# Mutational analysis of a minibinder against phosphoglycerate mutase

The target is phosphoglycerate mutase from Diaporthales.

Target sequence: MAEAAGATGEEHTITLLRHGHAWNNMISGFPCRDPILTERGQRQASEVRLSHTPDLIVVSPLTRTLQTAITAFNIDSTRLSGSIPVQVWPDLRECGDKPFNFARPRAQLQARYPYLNFSECSRSGVYDQTHSGRSRAKRVRRRLFELSRTYRHIVVVSHQGFIKRLNGGLRSYRNCECWTYRVGVDFSITQDGELAPPQEGSSGPTQIGAGEQPEVDDAIDEEQ

Starting binder sequence: RYLETSHPDLEAELLSIKDGKVKVRFKKPPEFILEFDLKKDDKGDEYIQVNEQETGEIYKLYVK

Computed backbone of the complex, before any changes:
């Protein structure tokens, strides 16, 4: 059985947020490593709103997810001590071996974002892709399970393909779409990182205003 | 010659047209260069086609 949320009886949440519109979304078959957000993507990120102030932000090391988190949560070099902690997790990177899903070398990321910690990231920005995203998703869920015992409102900034693996494949996210899951209700994670079905009768996760977008079709390519 | 577009994210510089290939530098993000097939419409007007991956929208940028 998944462990119940919060020993204090307080509701614990995990919000999954897909990065904003990026150049690999604008141009089919984008050939270059680690594209950045478009102007549309920057605007989308600036419009992200959550119902709860997060007390932990975890983000993929790909530039488009970093830019989304920085814009959405006002993360920059001028932040004061005591700001919301931000962790960069290489396991949150997008699935697949397309060029645009490879991260930049760690030194480049650290130089560009000196206020973030990239110590977990590959020196080269290349990771072993011989395993499916399923094992990565399990590792991420285990880590989130442990952190949810401490942090009340965690935001995860990642990618469409990887988010589908995290949430059991139930939902395809649009750019900057976010959904908030109640731990132990909508997003029941075991200590082993397995995902149990939502509680019967649950109304499901809550989509919270990520700046309203016009209705658009689902993404053609799931790994972006 | 230049590429005509009104889309703010597709502001671009035409670099060359050679052997049916069009080399394009996109200006809005940090510079990157892409190569497209030169196409012609029914009236003979030349363009490149940009397929937006997220929406499936197709943009034609005409060579002027």
């Amino acid at each position: 059985m998944a462990e119940a949320a919060g020993a204090t009886g307080e509701e614990h949440t995990i919000t999954l947020l897909r990065h904003g519109h990026a150049w690999n979304n604008m141009i089919s078959g984008f050939p270059c490593r680690d594209p950045i957000l478009t102007e549309r993507g920057q605007r989308q990120a600036s419009e992200v709103r959550l119902s709860h102030t997060p007390d932990l932000i975890v983000v993929s090391p790909l530039t488009r997810t970093l830019q989304t988190a920085i814009t959405a949560f006002n993360i920059d070099s001028t932040r004061l001590s005591g700001s919301i902690p931000v962790q960069v997790w290489p396991d949150l990177r997008e699935c697949g071996d397309k060029p645009f899903n490879f991260a930049r070398p760690r030194a480049q990321l650290q130089a560009r974002y000196p206020y973030l910690n990239f110590s977990e990231c590959s020196r080269s920005g290349v990771y072993d892709q011989t395993h499916s995203g399923r094992s990565r998703a399990k590792r991420v869920r285990r880590r989130l399970f442990e952190l949810s015992r401490t942090y009340r409102h965690i935001v995860v900034v990642s990618h469409q393909g990887f988010i589908k693996r995290l949430n059991g494949g139930l939902r395809s996210y649009r750019n900057c779409e976010c959904w908030t899951y109640r731990v132990g209700v909508d997003f029941s994670i075991t200590q082993d990182g397995e995902l149990a079905p939502p509680q019967e009768g649950s109304s499901g996760p809550t989509q919270i205003g990520a700046g309203e977008q016009p209705e658009v079709d689902d993404a053609i390519d799931e790994e972006q | 010659r230049y590429l005509e577009t009104s889309h703010p994210d597709l502001e671009a510089e035409l670099l060359s047209i050679k052997d049916g290939k069009v080399k394009v530098r996109f200006k809005k993000p940090p510079e990157f260069i892409l190569e497209f097939d030169l196409k012609k419409d029914d009236k003979g007007d030349e363009y490149i086609q940009v397929n937006e991956q997220e929406t499936g929208e197709i943009y034609k940028l005409y060579v002027k």

All structures and outcomes described here are computational predictions, and none has been measured experimentally.

## Round 1: H7F + K28R + E54N

Three binder loop residues change. H7 grazes target M26, K28 forms a salt bridge with target E39, and E54 pairs with target R18 while hydrogen-bonding, backbone to backbone, with target N25.

Predicted binding is reduced, and the starting design remains the baseline. The mutant cannot be placed reliably on the target. Losing the charge that faces R18 may contribute, but the mutations are not tested separately.

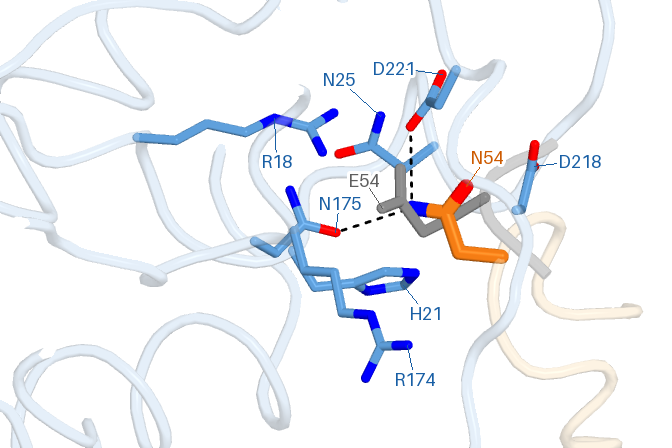
E54N with target R18, H21, N25 and N175, showing the old side chain in gray, the new one in orange and target residues in blue. Throughout, dashed lines are the polar contacts of just the one model drawn; some don't hold up in repeat predictions, and the text doesn't count them.

## Round 2: Q53Y

Binder loop residue Q53 lies against target N25, S28, D221 and Q224, with a backbone hydrogen bond to N25 and another hydrogen bond to S28.

Predicted binding is essentially unchanged, so the baseline stays. Tyrosine retains the backbone bond and rests on S28 and Q224, but loses the bond to S28. The larger ring apparently offers no net advantage.

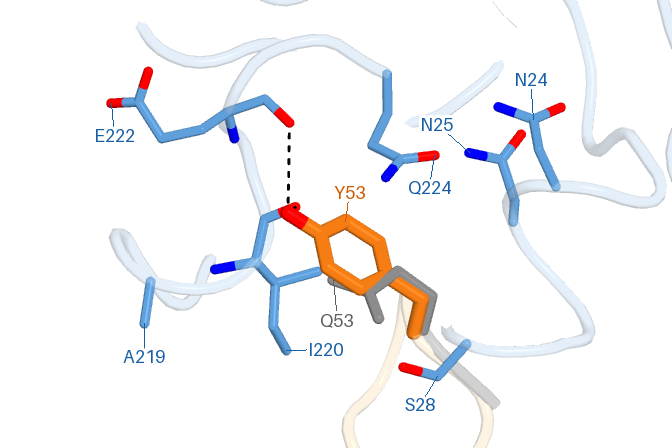
Q53Y with target N24, N25, S28 and Q224.

## Round 3: F32Q + L34F + E52R

Binder loop residue F32 contacts target W23, I27 and F30, and L34, on strand 4, contacts target I27 and P31. On strand 6, E52 hydrogen-bonds to target H21, touches M26 and forms a salt bridge with R40.

The modelled interface deteriorates, and the mutations are discarded. No dependable arrangement emerges. Arginine could repel target R40, although the changes to the hydrophobic contacts may also matter.

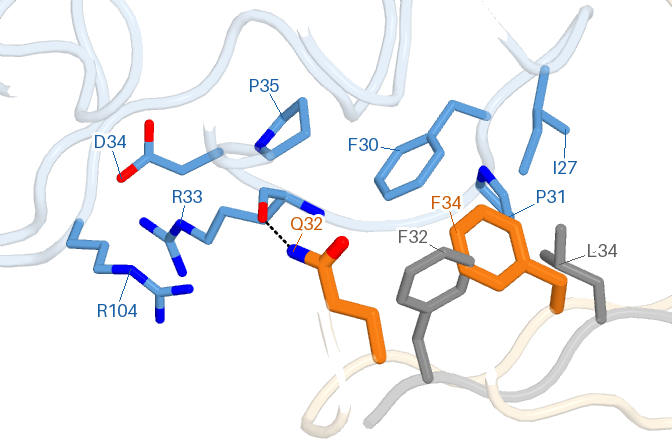
F32Q and L34F with target I27, F30 and P31.

## Round 4: Q53S

Serine shortens the binder's Q53, which touches target N25, S28, D221 and Q224.

The mutation is predicted to strengthen binding and enters the baseline. S53 keeps the main-chain bond to N25 and adds hydrogen bonds to target Q224 and the backbone of N24 and N25. Binder E54 also bonds to Q224 and binder Y59 reaches target M26, though binder D9 and F26 lose some contacts. A short hydroxyl side chain probably fits close to the target backbone in a way that glutamine and tyrosine do not.

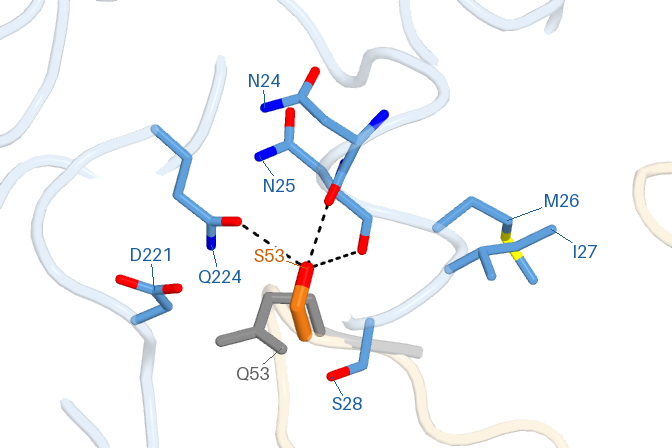
Q53S with target N24, N25, S28 and Q224.

## Round 5: F32Y

This mutation adds a hydroxyl to binder F32, whose ring sits against target W23, I27 and F30.

The modelled interface improves greatly, and Y32 is carried forward. Tyrosine contacts target W23, F30, C32 and I36 and hydrogen-bonds to the I36 backbone. Binder D9 gains a salt bridge with target R40, and binder F26 regains contact with W23. The likely benefit is a polar anchor added to a ring that still covers hydrophobic surface.

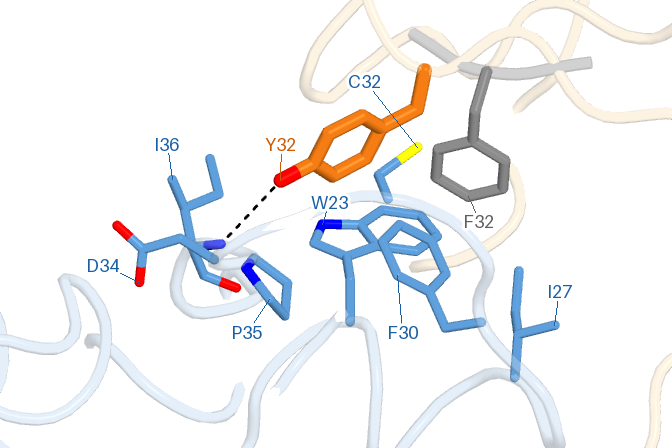
F32Y with target W23, F30, C32 and I36.

## Round 6: D9E + K28S + Y32E

Binder loop residue D9 touches target M26 and pairs with R40. K28 pairs with target E39 and makes a backbone hydrogen bond to W23, while Y32 occupies the patch around target W23, F30 and I36.

Predicted binding is sharply reduced, leaving the baseline in place. E9 keeps only the salt bridge, binder S28 scarcely reaches W23, and E32 touches only target C32. The combined loss of packing and polar contacts plausibly explains the decline.

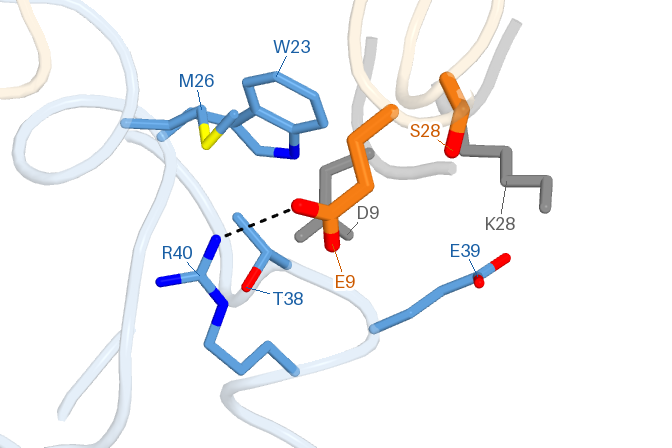
D9E and K28S with target W23, M26, E39 and R40.

## Round 7: K28S + Y32F + S53E

In the baseline, K28 pairs with target E39, Y32 bonds to the target I36 backbone, and S53 bonds to target N24, N25 and Q224.

The modelled interface deteriorates markedly, and none of the mutations is kept. The binder shifts, and its E53 bonds to target S28 and retains the main-chain bond to N25. The E39 salt bridge and the bonds from both hydroxyls disappear, probably undoing the gains of rounds 4 and 5.

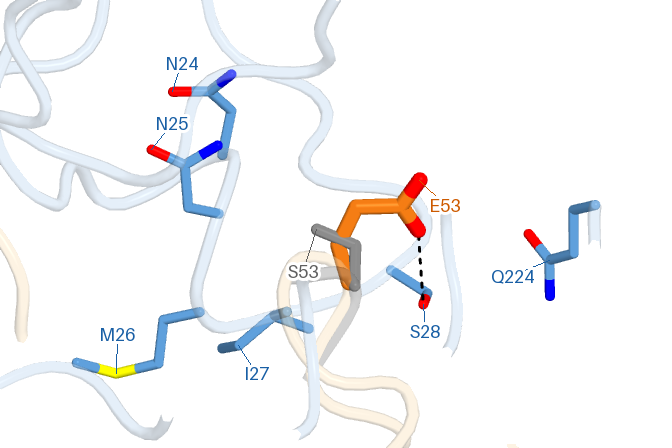
S53E with target N24, N25, S28 and Q224.

## Round 8: P29N

Binder P29 lies in a loop against target W23 and I36.

Predicted binding is about the same, and the baseline keeps proline. Asparagine touches only W23. Binder E31 gains a salt bridge with target R104 while D9 loses its bridge to target R40, so gains and losses may cancel.

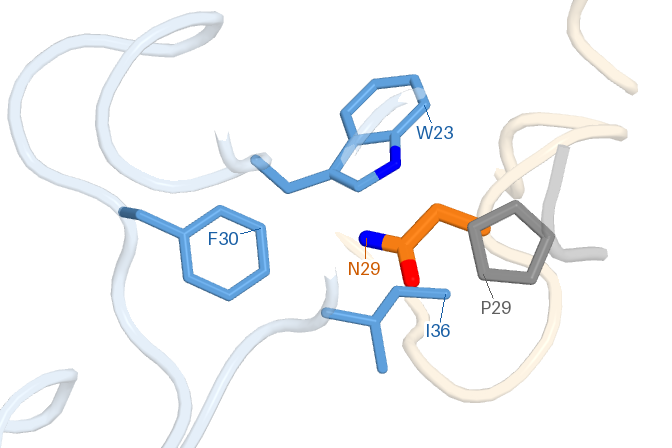
P29N with target W23, F30 and I36.

## Round 9: P29N + Y32D + L34I

Binder P29 and Y32 both contact target W23 and I36, with Y32 also reaching F30 and C32. Binder L34 rests on target F30 and P31.

Predicted binding is improved, and all three mutations join the baseline. N29 touches W23, D32 touches F30 and C32 without the I36 bond, and I34 preserves the contacts of leucine. Binder F36 now meets target I27, while D9 loses its bridge to target R40.

These contacts do not readily explain the gain. P29N alone is neutral, which suggests a role for the other mutations or for the combination. Tyrosine is evidently dispensable in this setting.

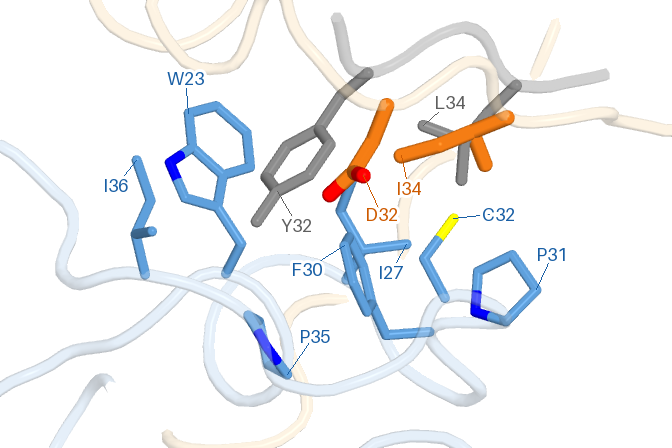
Y32D and L34I with target I27, F30, P31 and C32.

## Round 10: E52L

Leucine replaces binder E52, which hydrogen-bonds to target H21, rests on M26 and pairs with R40.

The change is predicted to weaken binding and is dropped. L52 only brushes M26, and binder L10, D32 and F36 also lose contacts. The site probably favors a carboxylate, since a hydrocarbon side chain can replace neither polar interaction.

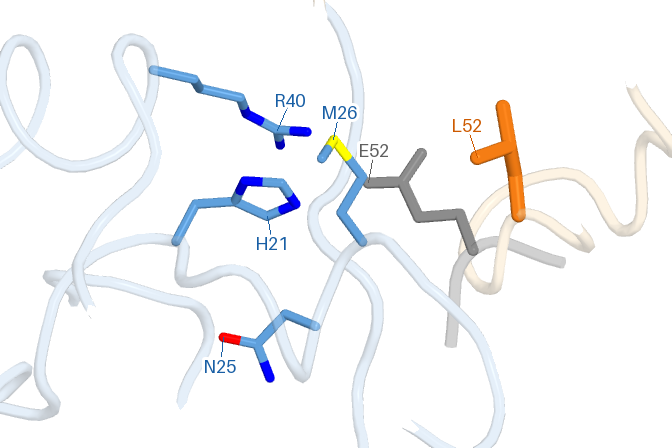
E52L with target H21, M26 and R40.

## Round 11: D9L

Binder D9 touches target M26 and lies near the like charge of target E39.

The modelled interface neither improves nor deteriorates appreciably, so D9 stays. Leucine removes the charge and contacts target M26 and T38. The nearby negative charges therefore seem to cost little.

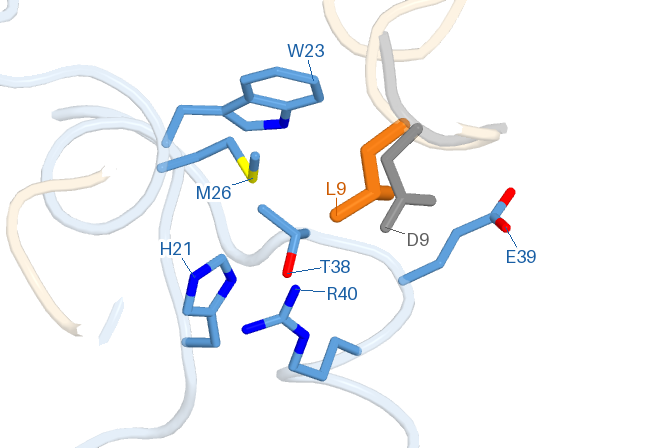
D9L with target M26, T38 and E39.

## Round 12: F26L + K28S + I34W

Binder F26, on strand 3, covers target W23 and I27. K28 pairs with target E39, and I34 meets target F30 and P31.

Predicted binding is greatly reduced, and the baseline stands. The model finds no trustworthy placement for this binder. Tryptophan may crowd position 34 while leucine underfills position 26, but K28S could also contribute.

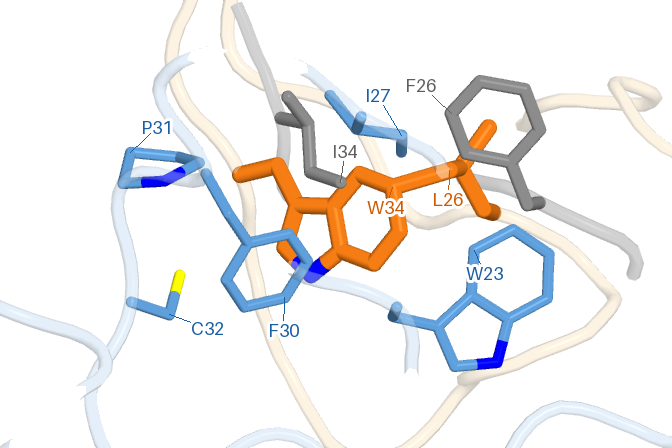
I34W and F26L with target W23, I27, F30 and P31.

## Round 13: D9N + F26Y + E54V

Binder D9 contacts target M26, and F26 contacts target W23 and I27. E54 pairs with target R18, lies against H21, N25 and N175, and shares a backbone bond with N25.

Together the mutations are predicted to weaken binding severely, and they are not retained. The complex is too uncertain to assign contacts. As in round 1, the acidic partner of R18 is removed, although a hydroxyl at binder position 26 might also be unfavorable.

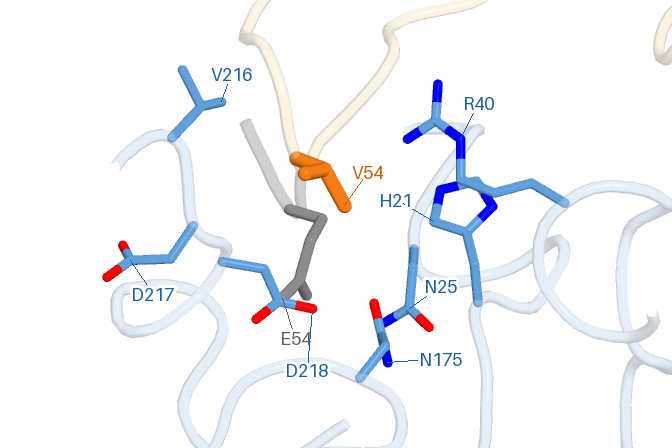
E54V with target H21, N25 and N175.

## Round 14: I33H

Binder loop residue I33 makes only glancing contact with target C32.

Predicted binding is effectively unchanged, and the baseline retains isoleucine. Histidine is similarly peripheral, suggesting that this side chain contributes little to the interface.

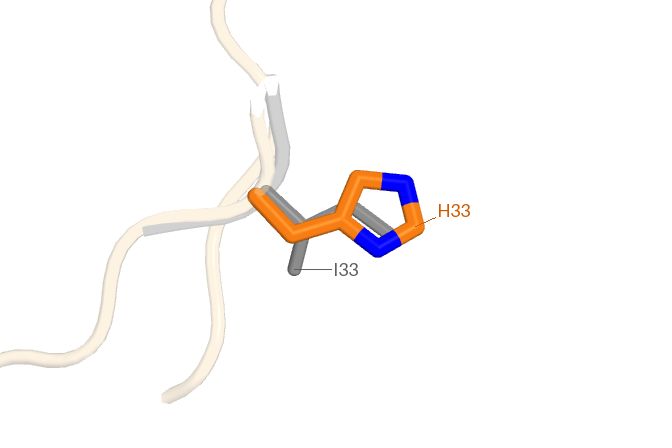
I33H, with no target residue near enough to be drawn.

## Round 15: K28L

Binder K28 lies against target E39 and forms a salt bridge with it.

The modelled interface holds roughly steady, and leucine is not adopted. L28 loses the bridge and only skims target W23, I36 and E39. This charge pair appears dispensable, so its loss alone is unlikely to explain the declines in rounds containing K28S.

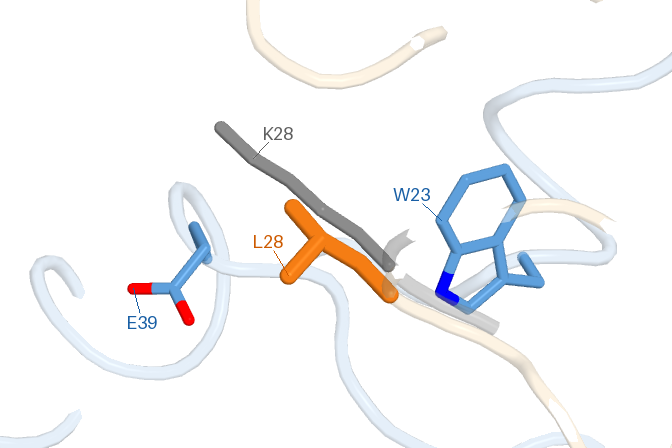
K28L with target W23 and E39.

## Final design: P29N + F32D + L34I + Q53S

The best design is the baseline from round 9. Its predicted binding is greatly improved over the start, and its interface is modelled with confidence.

Final binder sequence: RYLETSHPDLEAELLSIKDGKVKVRFKKNPEDIIEFDLKKDDKGDEYIQVNESETGEIYKLYVK

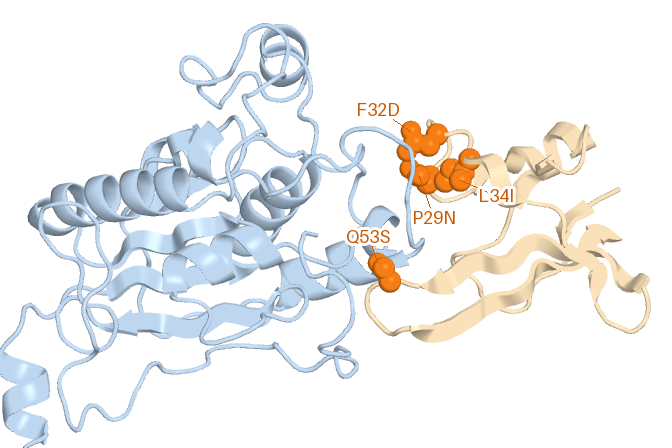
The whole final complex, with the target in pale blue, the binder in pale orange and side chains that differ from the start as orange spheres.

## What the predictions favor

The predictions favor a polar binder segment at positions 51–54, whose backbone bonds to target N25 and S28. Serine suits position 53, and glutamate at 52 complements target H21 and R40. An acidic residue at 54, facing target R18, also appears useful, although it is replaced only alongside other mutations.

Hydrophobic binder residues L10, F26, I34, F36 and V50 cover the target surface formed by W23, M26, I27, F30 and P31. Binder position 32 depends on context: tyrosine is strongly preferred to phenylalanine, yet aspartate serves in the best design together with N29 and I34. Positions 9, 28, 29 and 33 tolerate the single mutations tried.

The clearest change to avoid is a hydrophobic replacement for E52. Combined mutations also argue, less directly, against aromatic side chains at 34, replacing F26 and removing the charge at 54.